The binder covers a patch of β-strands and an adjoining loop on riboflavin kinase from Nitrososphaerota, where polar, charged and hydrophobic side chains lie close together. The target sequence, which may be one domain of the protein, is: MGISQQAASQHLRELEDEGLITRNAEGKGISVMVTDKGRHELLRVYNILHDSLHSRPDHVEITGTLVSGMNEGAYYMSREGYTGQFQERLGYVPFPGTLNVDTDRKHGPEIARLDGMNGTIIDGFTDGKRSYGWVKCFAGTLNGTIPCHLIRLERTHHGSSTVELISKLDIRKETGLDDGGKITIRIPLEQED

The binder is a 124-residue nanobody, numbered sequentially along its chain rather than by an antibody scheme. It starts as: QVQLQESGGGLVQAGESLRLSCAASGGTSSLIAMGWFRQAPGKEREFVASINWRLGEEYAMDFVKGRFTISRDNSKNTLYLQMNSLKPEDTAVYYCAALRRYRNVKFPEDYDYWGQGTQVTVSS

The two are predicted to dock like this:
Amino acid sequence: MGISQQAASQHLRELEDEGLITRNAEGKGISVMVTDKGRHELLRVYNILHDSLHSRPDHVEITGTLVSGMNEGAYYMSREGYTGQFQERLGYVPFPGTLNVDTDRKHGPEIARLDGMNGTIIDGFTDGKRSYGWVKCFAGTLNGTIPCHLIRLERTHHGSSTVELISKLDIRKETGLDDGGKITIRIPLEQED
Amino acid sequence: QVQLQESGGGLVQAGESLRLSCAASGGTSSLIAMGWFRQAPGKEREFVASINWRLGEEYAMDFVKGRFTISRDNSKNTLYLQMNSLKPEDTAVYYCAALRRYRNVKFPEDYDYWGQGTQVTVSS
Repeated sequence: MGISQQAASQHLRELEDEGLITRNAEGKGISVMVTDKGRHELLRVYNILHDSLHSRPDHVEITGTLVSGMNEGAYYMSREGYTGQFQERLGYVPFPGTLNVDTDRKHGPEIARLDGMNGTIIDGFTDGKRSYGWVKCFAGTLNGTIPCHLIRLERTHHGSSTVELISKLDIRKETGLDDGGKITIRIPLEQED
Repeated sequence: QVQLQESGGGLVQAGESLRLSCAASGGTSSLIAMGWFRQAPGKEREFVASINWRLGEEYAMDFVKGRFTISRDNSKNTLYLQMNSLKPEDTAVYYCAALRRYRNVKFPEDYDYWGQGTQVTVSS
């Protein structure tokens, strides 16, 4: 790269001021980390470039198996700061909890595409004691029958092989599926132009 | 009880088109999805495409994508399969099926009602 050290340092400061990276002192140097906002912007640009070079897909399909998740999904779904927004923006209040699907790491590109998209945003909030992150929702269909949303959380671990779904319906009850049951999630993609 | 009647099959040349119809009657208001399957001689029934009857969302397998279009007419309770650019490999009995429960549209064993099928033969 033909950029001076001073120019490179200024570019990094500008990126940090825009919230795209963070800089931390570690040992004898400084580490640079891409923020969630920064990752979103990189993936947004990647999707644009991909679609310019290839056909834009009209959907993503994610397959996996049903697994038991963390207990915290029911807590999130019950927060008043979320439930009003779910009703307003999705048209329903989710059945408590999230459905967790293990993709066996086979859908990294599909998940990354969704991470570069806006989806339907449920804004984060504070209740005076805790800060609750945003939730990004993508409308889809489980096994061709159940309407659902695939959700991405503000602090989602990006290396995880598990994705989370919400629905108006109690998916386990309505499908009769237990852990290990096969799941196909189809998310239509709309062209934004 | 839901009854399904397919029509529109026949013999055509490769590259031609056919439109299959499936008239549904009986208690159709409770249907969740309808779909098309096909079965070539000596093979298992194969999922082709489905429509979620409540949401209107369409889903088709990759091997027919771009050539087959599934659609419906709710006023007539009729499911259609428009098949374009037909190939000899598309030769099969085509079945209409309906699903009343929240099951998987890809699995034939999950469907509650079946038509008797209509033969599609594509000659080279």

Every structure and outcome here is a prediction, with no affinity measurements behind it. Each variant is built on the current lead, initially the starting design, and compared with it.

Q: In the binder's CDR3, L99 rests against target T145, while V105 lies on target G144 and forms a backbone-to-backbone hydrogen bond with N143. What follows from L to Q at position 99 together with V to Q at position 105?

A: The variant comes out far behind in the prediction and is dropped. It cannot be placed reliably on the target, so its contacts are unknown. Longer, polar side chains may suit these close contacts poorly, but either substitution could be responsible.

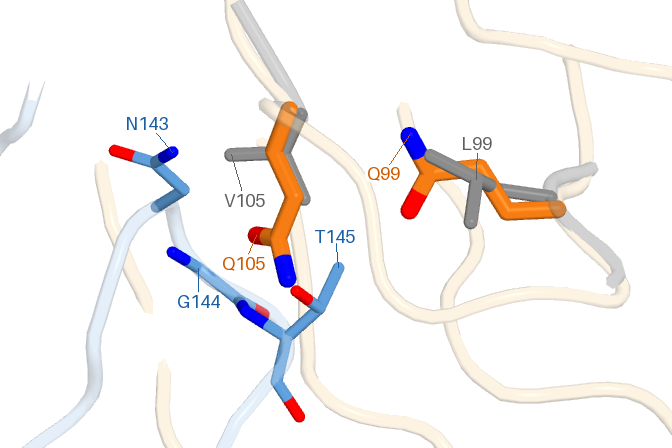
L to Q at 99 and V to Q at 105, laid onto the lead's pose near target N143, G144 and T145, with old side chains gray, new ones orange and target residues blue. Dashes in these pictures mark polar contacts in a single prediction; some don't hold up in repeat predictions, and the text doesn't count them.

Q: Binder Y102, also in CDR3, lies against target T145, I146, L169 and E174. How does Y to K at position 102 fare?

A: It ranks far worse, with no dependable binding pose, and the lead stands. Lysine could in principle pair with E174, but a flexible, charged chain is probably a poor replacement for a flat ring over I146 and L169.

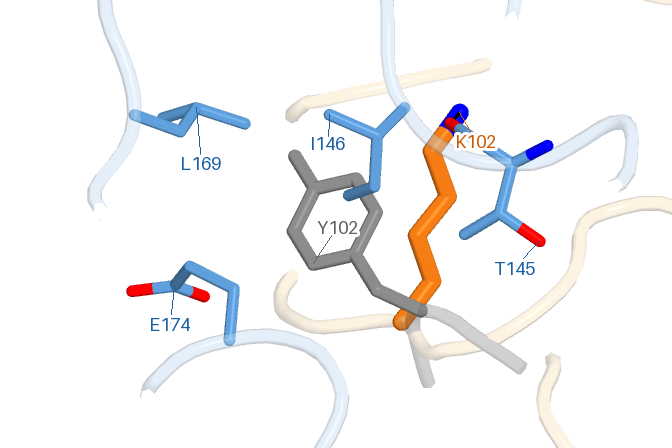
Y to K at 102, with target T145, I146, L169 and E174.

Q: Binder R101 only grazes target T145, next to the broader contact made by Y102. What about R to S at position 101 with Y to N at position 102?

A: The predicted effect is strongly negative, and the pair is set aside. No trustworthy pose emerges. Asparagine is too small and polar to cover what the ring covers, which makes it the likelier cause, though the two substitutions are not separated.

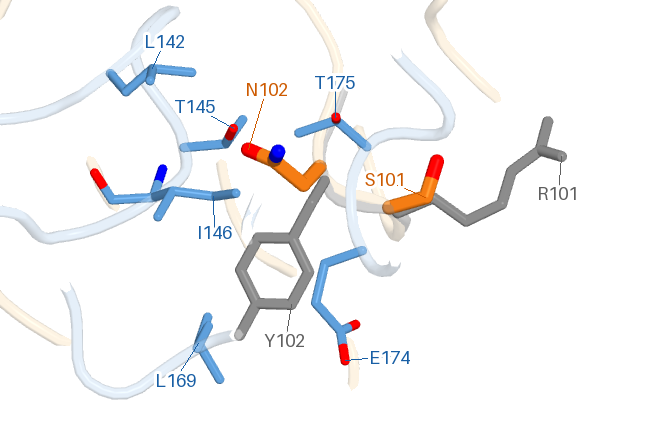
R to S at 101 and Y to N at 102, laid onto the lead's pose near target T145, I146, L169 and E174.

Q: In CDR2, binder N52 hydrogen-bonds to the backbone of target G144 and T145. Suppose N to H at position 52 accompanies Y to N at position 102, which removes the ring from I146 and L169. What happens?

A: This variant also ranks far worse and has no reliable placement, so the lead is unchanged. Histidine may disturb the bonds to the target backbone, but losing the tyrosine could be enough to explain the result.

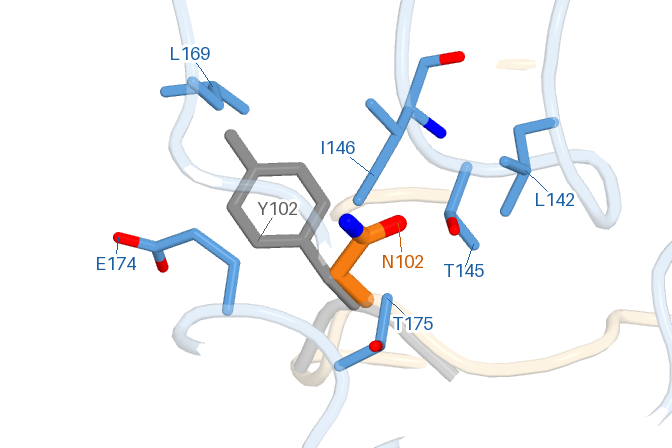
Y to N at 102, laid onto the lead's pose near target T145, I146, L169 and E174.

Q: Binder I32 in CDR1 touches target T145. Binder Y59 in CDR2 hydrogen-bonds to target E61 and leans on E61 and R186. What comes of I to A at position 32 and Y to F at position 59?

A: The pair falls far behind in the prediction and is discarded. Its pose is too uncertain to read. Alanine offers less surface to T145, and phenylalanine lacks the hydroxyl for E61, but the share of each is unknown.

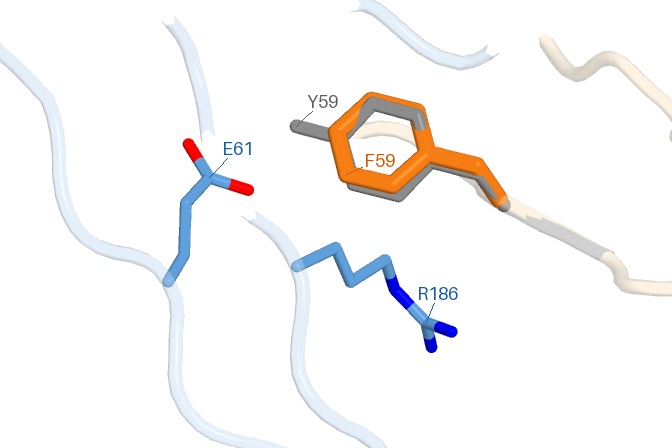
Y to F at 59, laid onto the lead's pose with target E61 and R186.

Q: Binder E58 in CDR2 hydrogen-bonds through its backbone to target R186. What does E to T at position 58 do?

A: The predicted effect is roughly neutral, and the lead keeps E58. Threonine only brushes R186, which suggests that neither the glutamate's charge nor this hydrogen bond is decisive.

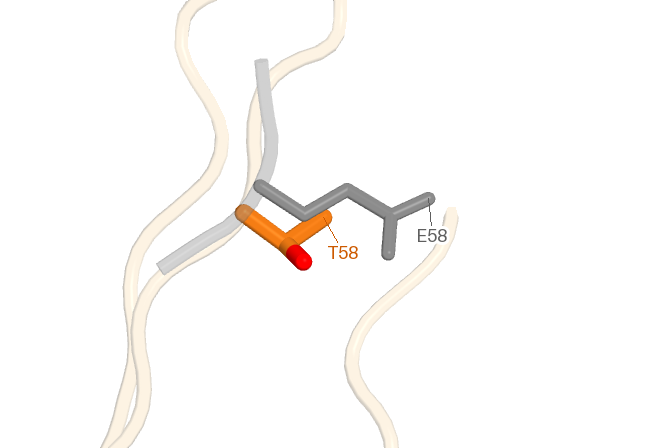
E to T at 58, with no target residue close enough to be drawn.

Q: Binder R103 in CDR3 makes a backbone hydrogen bond to target T145. How does R to G at position 103 compare?

A: It comes out ahead in the prediction and becomes the current lead. Glycine keeps the same bond, which needs no side chain. Removing the arginine may relieve crowding or let the loop bend more comfortably against the target.

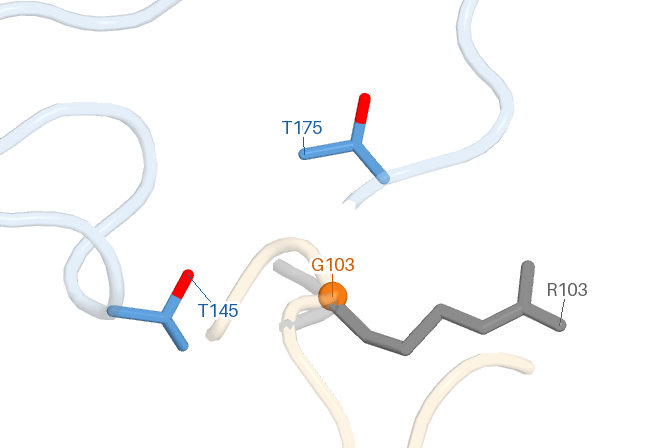
R to G at 103, with target T145 and T175.

Q: Binder Y102 covers the target patch around I146 and L169, and V105 meets target N143 and G144. What is the effect of Y to D at position 102 plus V to L at position 105?

A: The variant ranks far worse and is not kept. It finds no convincing pose. Aspartate would put a short, charged group on a hydrophobic surface near the acidic E174, a plausible cause that leaves the leucine's effect unresolved.

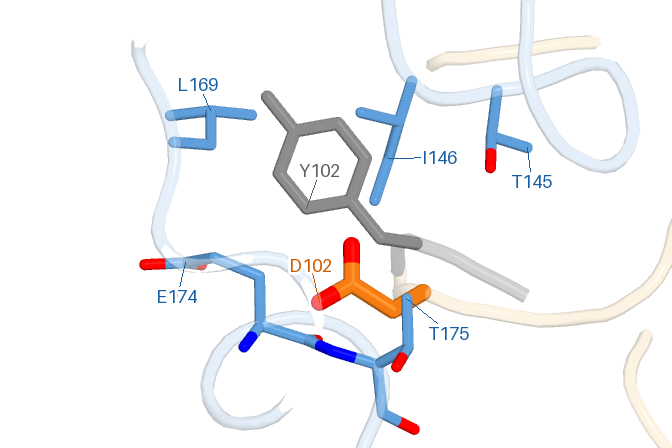
Y to D at 102, laid onto the lead's pose near target T145, I146, L169 and E174.

Q: Binder Y59 engages target E61 and R186, while Y102 reaches T145, I146, L169 and E174. How do Y to S at position 59 and Y to F at position 102 fare together?

A: They come out behind in the prediction, and the lead holds. F102 still covers T145, I146 and L169, though not E174, while S59 loses E61 and hardly reaches R186. Binder A60 gains a backbone bond to R186 and N52 bonds to the T145 backbone, but L55 leaves target P147 and E57 loses its bond to target T141. The ring at 102 seems to preserve the hydrophobic contact, and the smaller side chain at 59 may account for much of the decline.

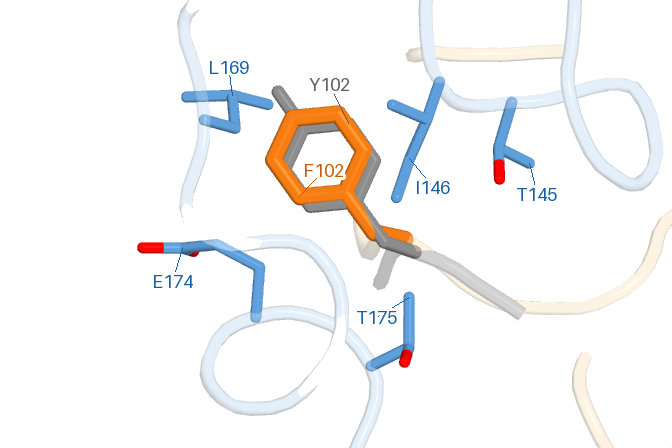
Y to F at 102, with target T145, I146, L169 and E174.

Q: With the lead's Y102 still against target T145, I146, L169 and E174, what does Y to E at position 102 do alone?

A: The predicted effect is heavily negative, so tyrosine stays. No reliable pose is found. Since lysine alone fares similarly, the loss of the ring's hydrophobic surface probably matters more than the sign of the charge.

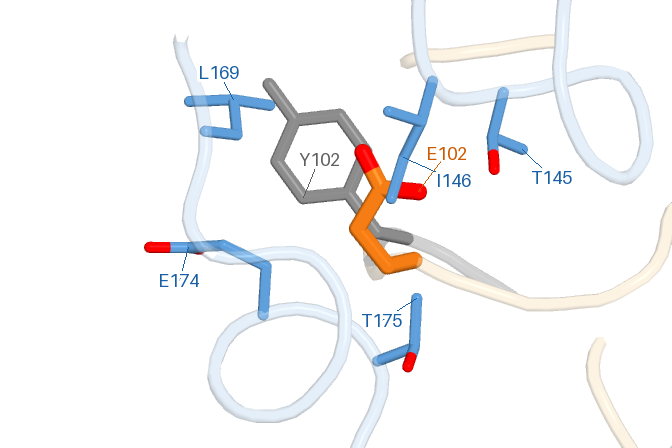
Y to E at 102, laid onto the lead's pose near target T145, I146, L169 and E174.

Q: In CDR3, binder R100 has no lasting contact with the target, and K106 forms a salt bridge with target E61. What follows from R to N at position 100 and K to Y at position 106?

A: The variant ranks better and takes over as the current lead. N100 makes no lasting contact either, while Y106 settles against target T184. Binder Y59 gains contact with G144 but loses its bond to E61, L55 leaves P147, and Y102 leaves E174. An aromatic ring on the strand surface may be worth more than an exposed salt bridge, although the substitution at 100 could also contribute.

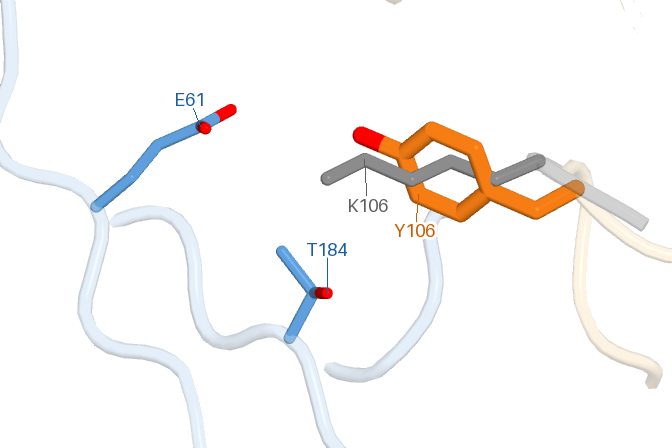
K to Y at 106, with target E61 and T184.

Q: Binder I32 sits against target T145, and E57 in CDR2 hydrogen-bonds to target T141. What about I to L at position 32 with E to I at position 57?

A: This pair lands far behind in the prediction and is left out. L32 only skims T145, and I57 lies against R186 without bonding to T141. New hydrogen bonds from binder Y59 to T141 and Y106 to E61 do not compensate. The shape of isoleucine at 32, the polar group at 57, or both may be important.

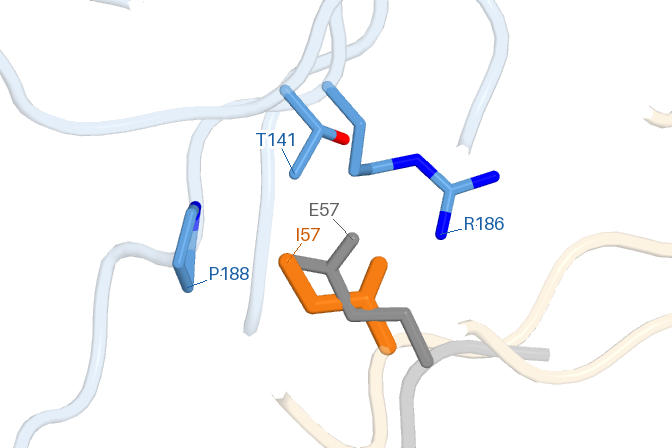
E to I at 57, with target T141, R186 and P188.

Q: Binder G103 bonds through its backbone to target T145. What happens with G to Y at position 103?

A: It ranks far worse, and glycine remains. The backbone bond survives, Y102 regains E174 and Y106 bonds to E61, but binder L99 loses contact with T145. With glycine preferred over both arginine and tyrosine, bulk here probably hinders the fit of the loop.

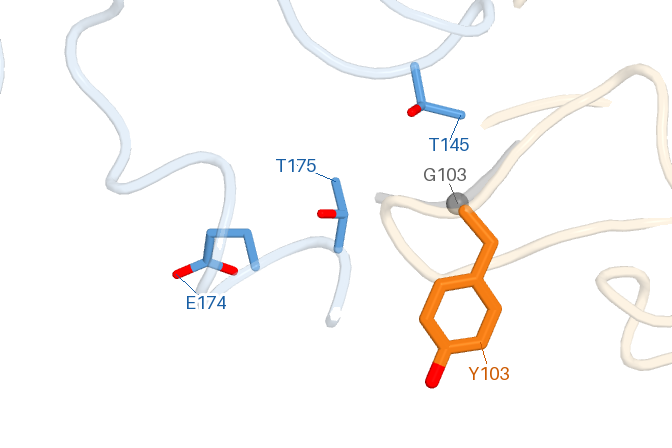
G to Y at 103, with target T145, E174 and T175.

Q: Binder L99 rests on target T145, and F107 in CDR3 just grazes target K182. How do L to I at position 99 and F to D at position 107 compare?

A: The predicted effect is positive, and both pass into the current lead. I99 touches T145 only lightly and D107 has no persistent target contact, while Y102 extends onto target P147. The loop may settle differently, but the contacts do not clearly explain the gain or assign it to either substitution.

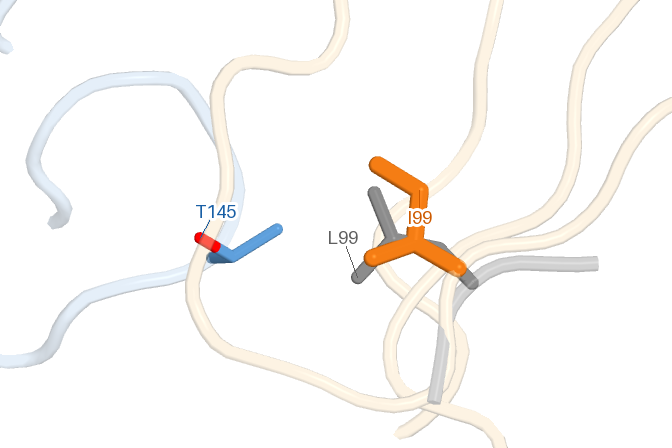
L to I at 99, with target T145.

Q: Binder E58 holds its backbone bond to target R186, and R101 lightly touches T145. What results from E to W at position 58 and R to Y at position 101?

A: The variant comes out far behind in the prediction and is not adopted. W58 keeps the backbone bond, and Y101 still only grazes T145. Binder Y102 trades P147 for E174, and E57 loses its contact with R186. The large rings appear to add little contact of their own and may displace their neighbours.

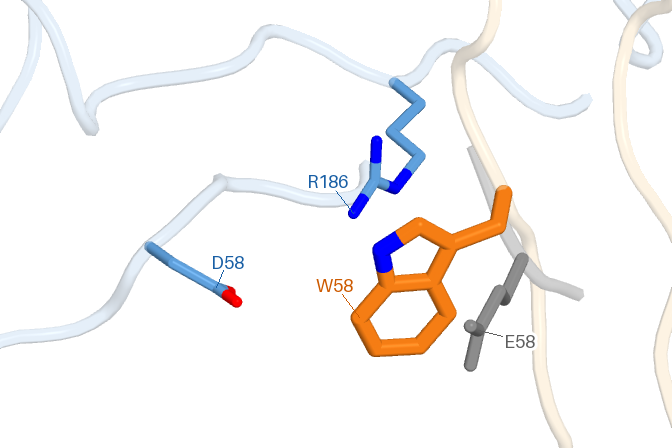
E to W at 58, with target D58 and R186.

The best design overall carries L to I at position 99, R to N at position 100, R to G at position 103, K to Y at position 106 and F to D at position 107. It ranks far better than the start, and its interface is predicted with confidence. Its sequence is: QVQLQESGGGLVQAGESLRLSCAASGGTSSLIAMGWFRQAPGKEREFVASINWRLGEEYAMDFVKGRFTISRDNSKNTLYLQMNSLKPEDTAVYYCAAINRYGNVYDPEDYDYWGQGTQVTVSS

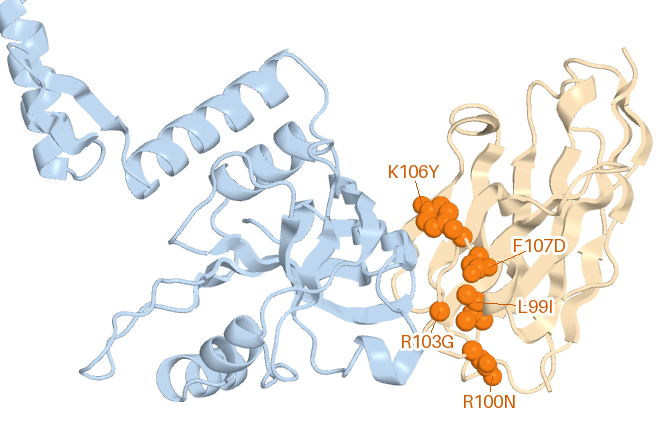
The whole final complex, with the target pale blue, the binder pale orange and side chains that differ from the start as orange spheres.

The predictions favor a binder that grips the target's N143 to P147 stretch. The clearest preference is an aromatic ring at binder position 102, best supported as tyrosine, covering T145, I146, P147 and L169. Around it, binder G103 and V105 make backbone bonds to T145 and N143, N104 rests on N143, N52 bonds to the G144 backbone and I32 touches T145.

On the neighbouring strands, the favored design uses binder Y106 to cover T184 and, in the final model, hydrogen-bond to E61. Binder Y59 lies against G144 and R186, and the polar E57 bonds to T141. These choices, like those at 32, 52 and 105, are tested only in paired substitutions and are less certain.

The predictions argue against charged or small polar residues at 102, bulk at 103, and large rings added together at 58 and 101. They tolerate threonine at 58 and do not require a salt bridge from 106 to the target's E61.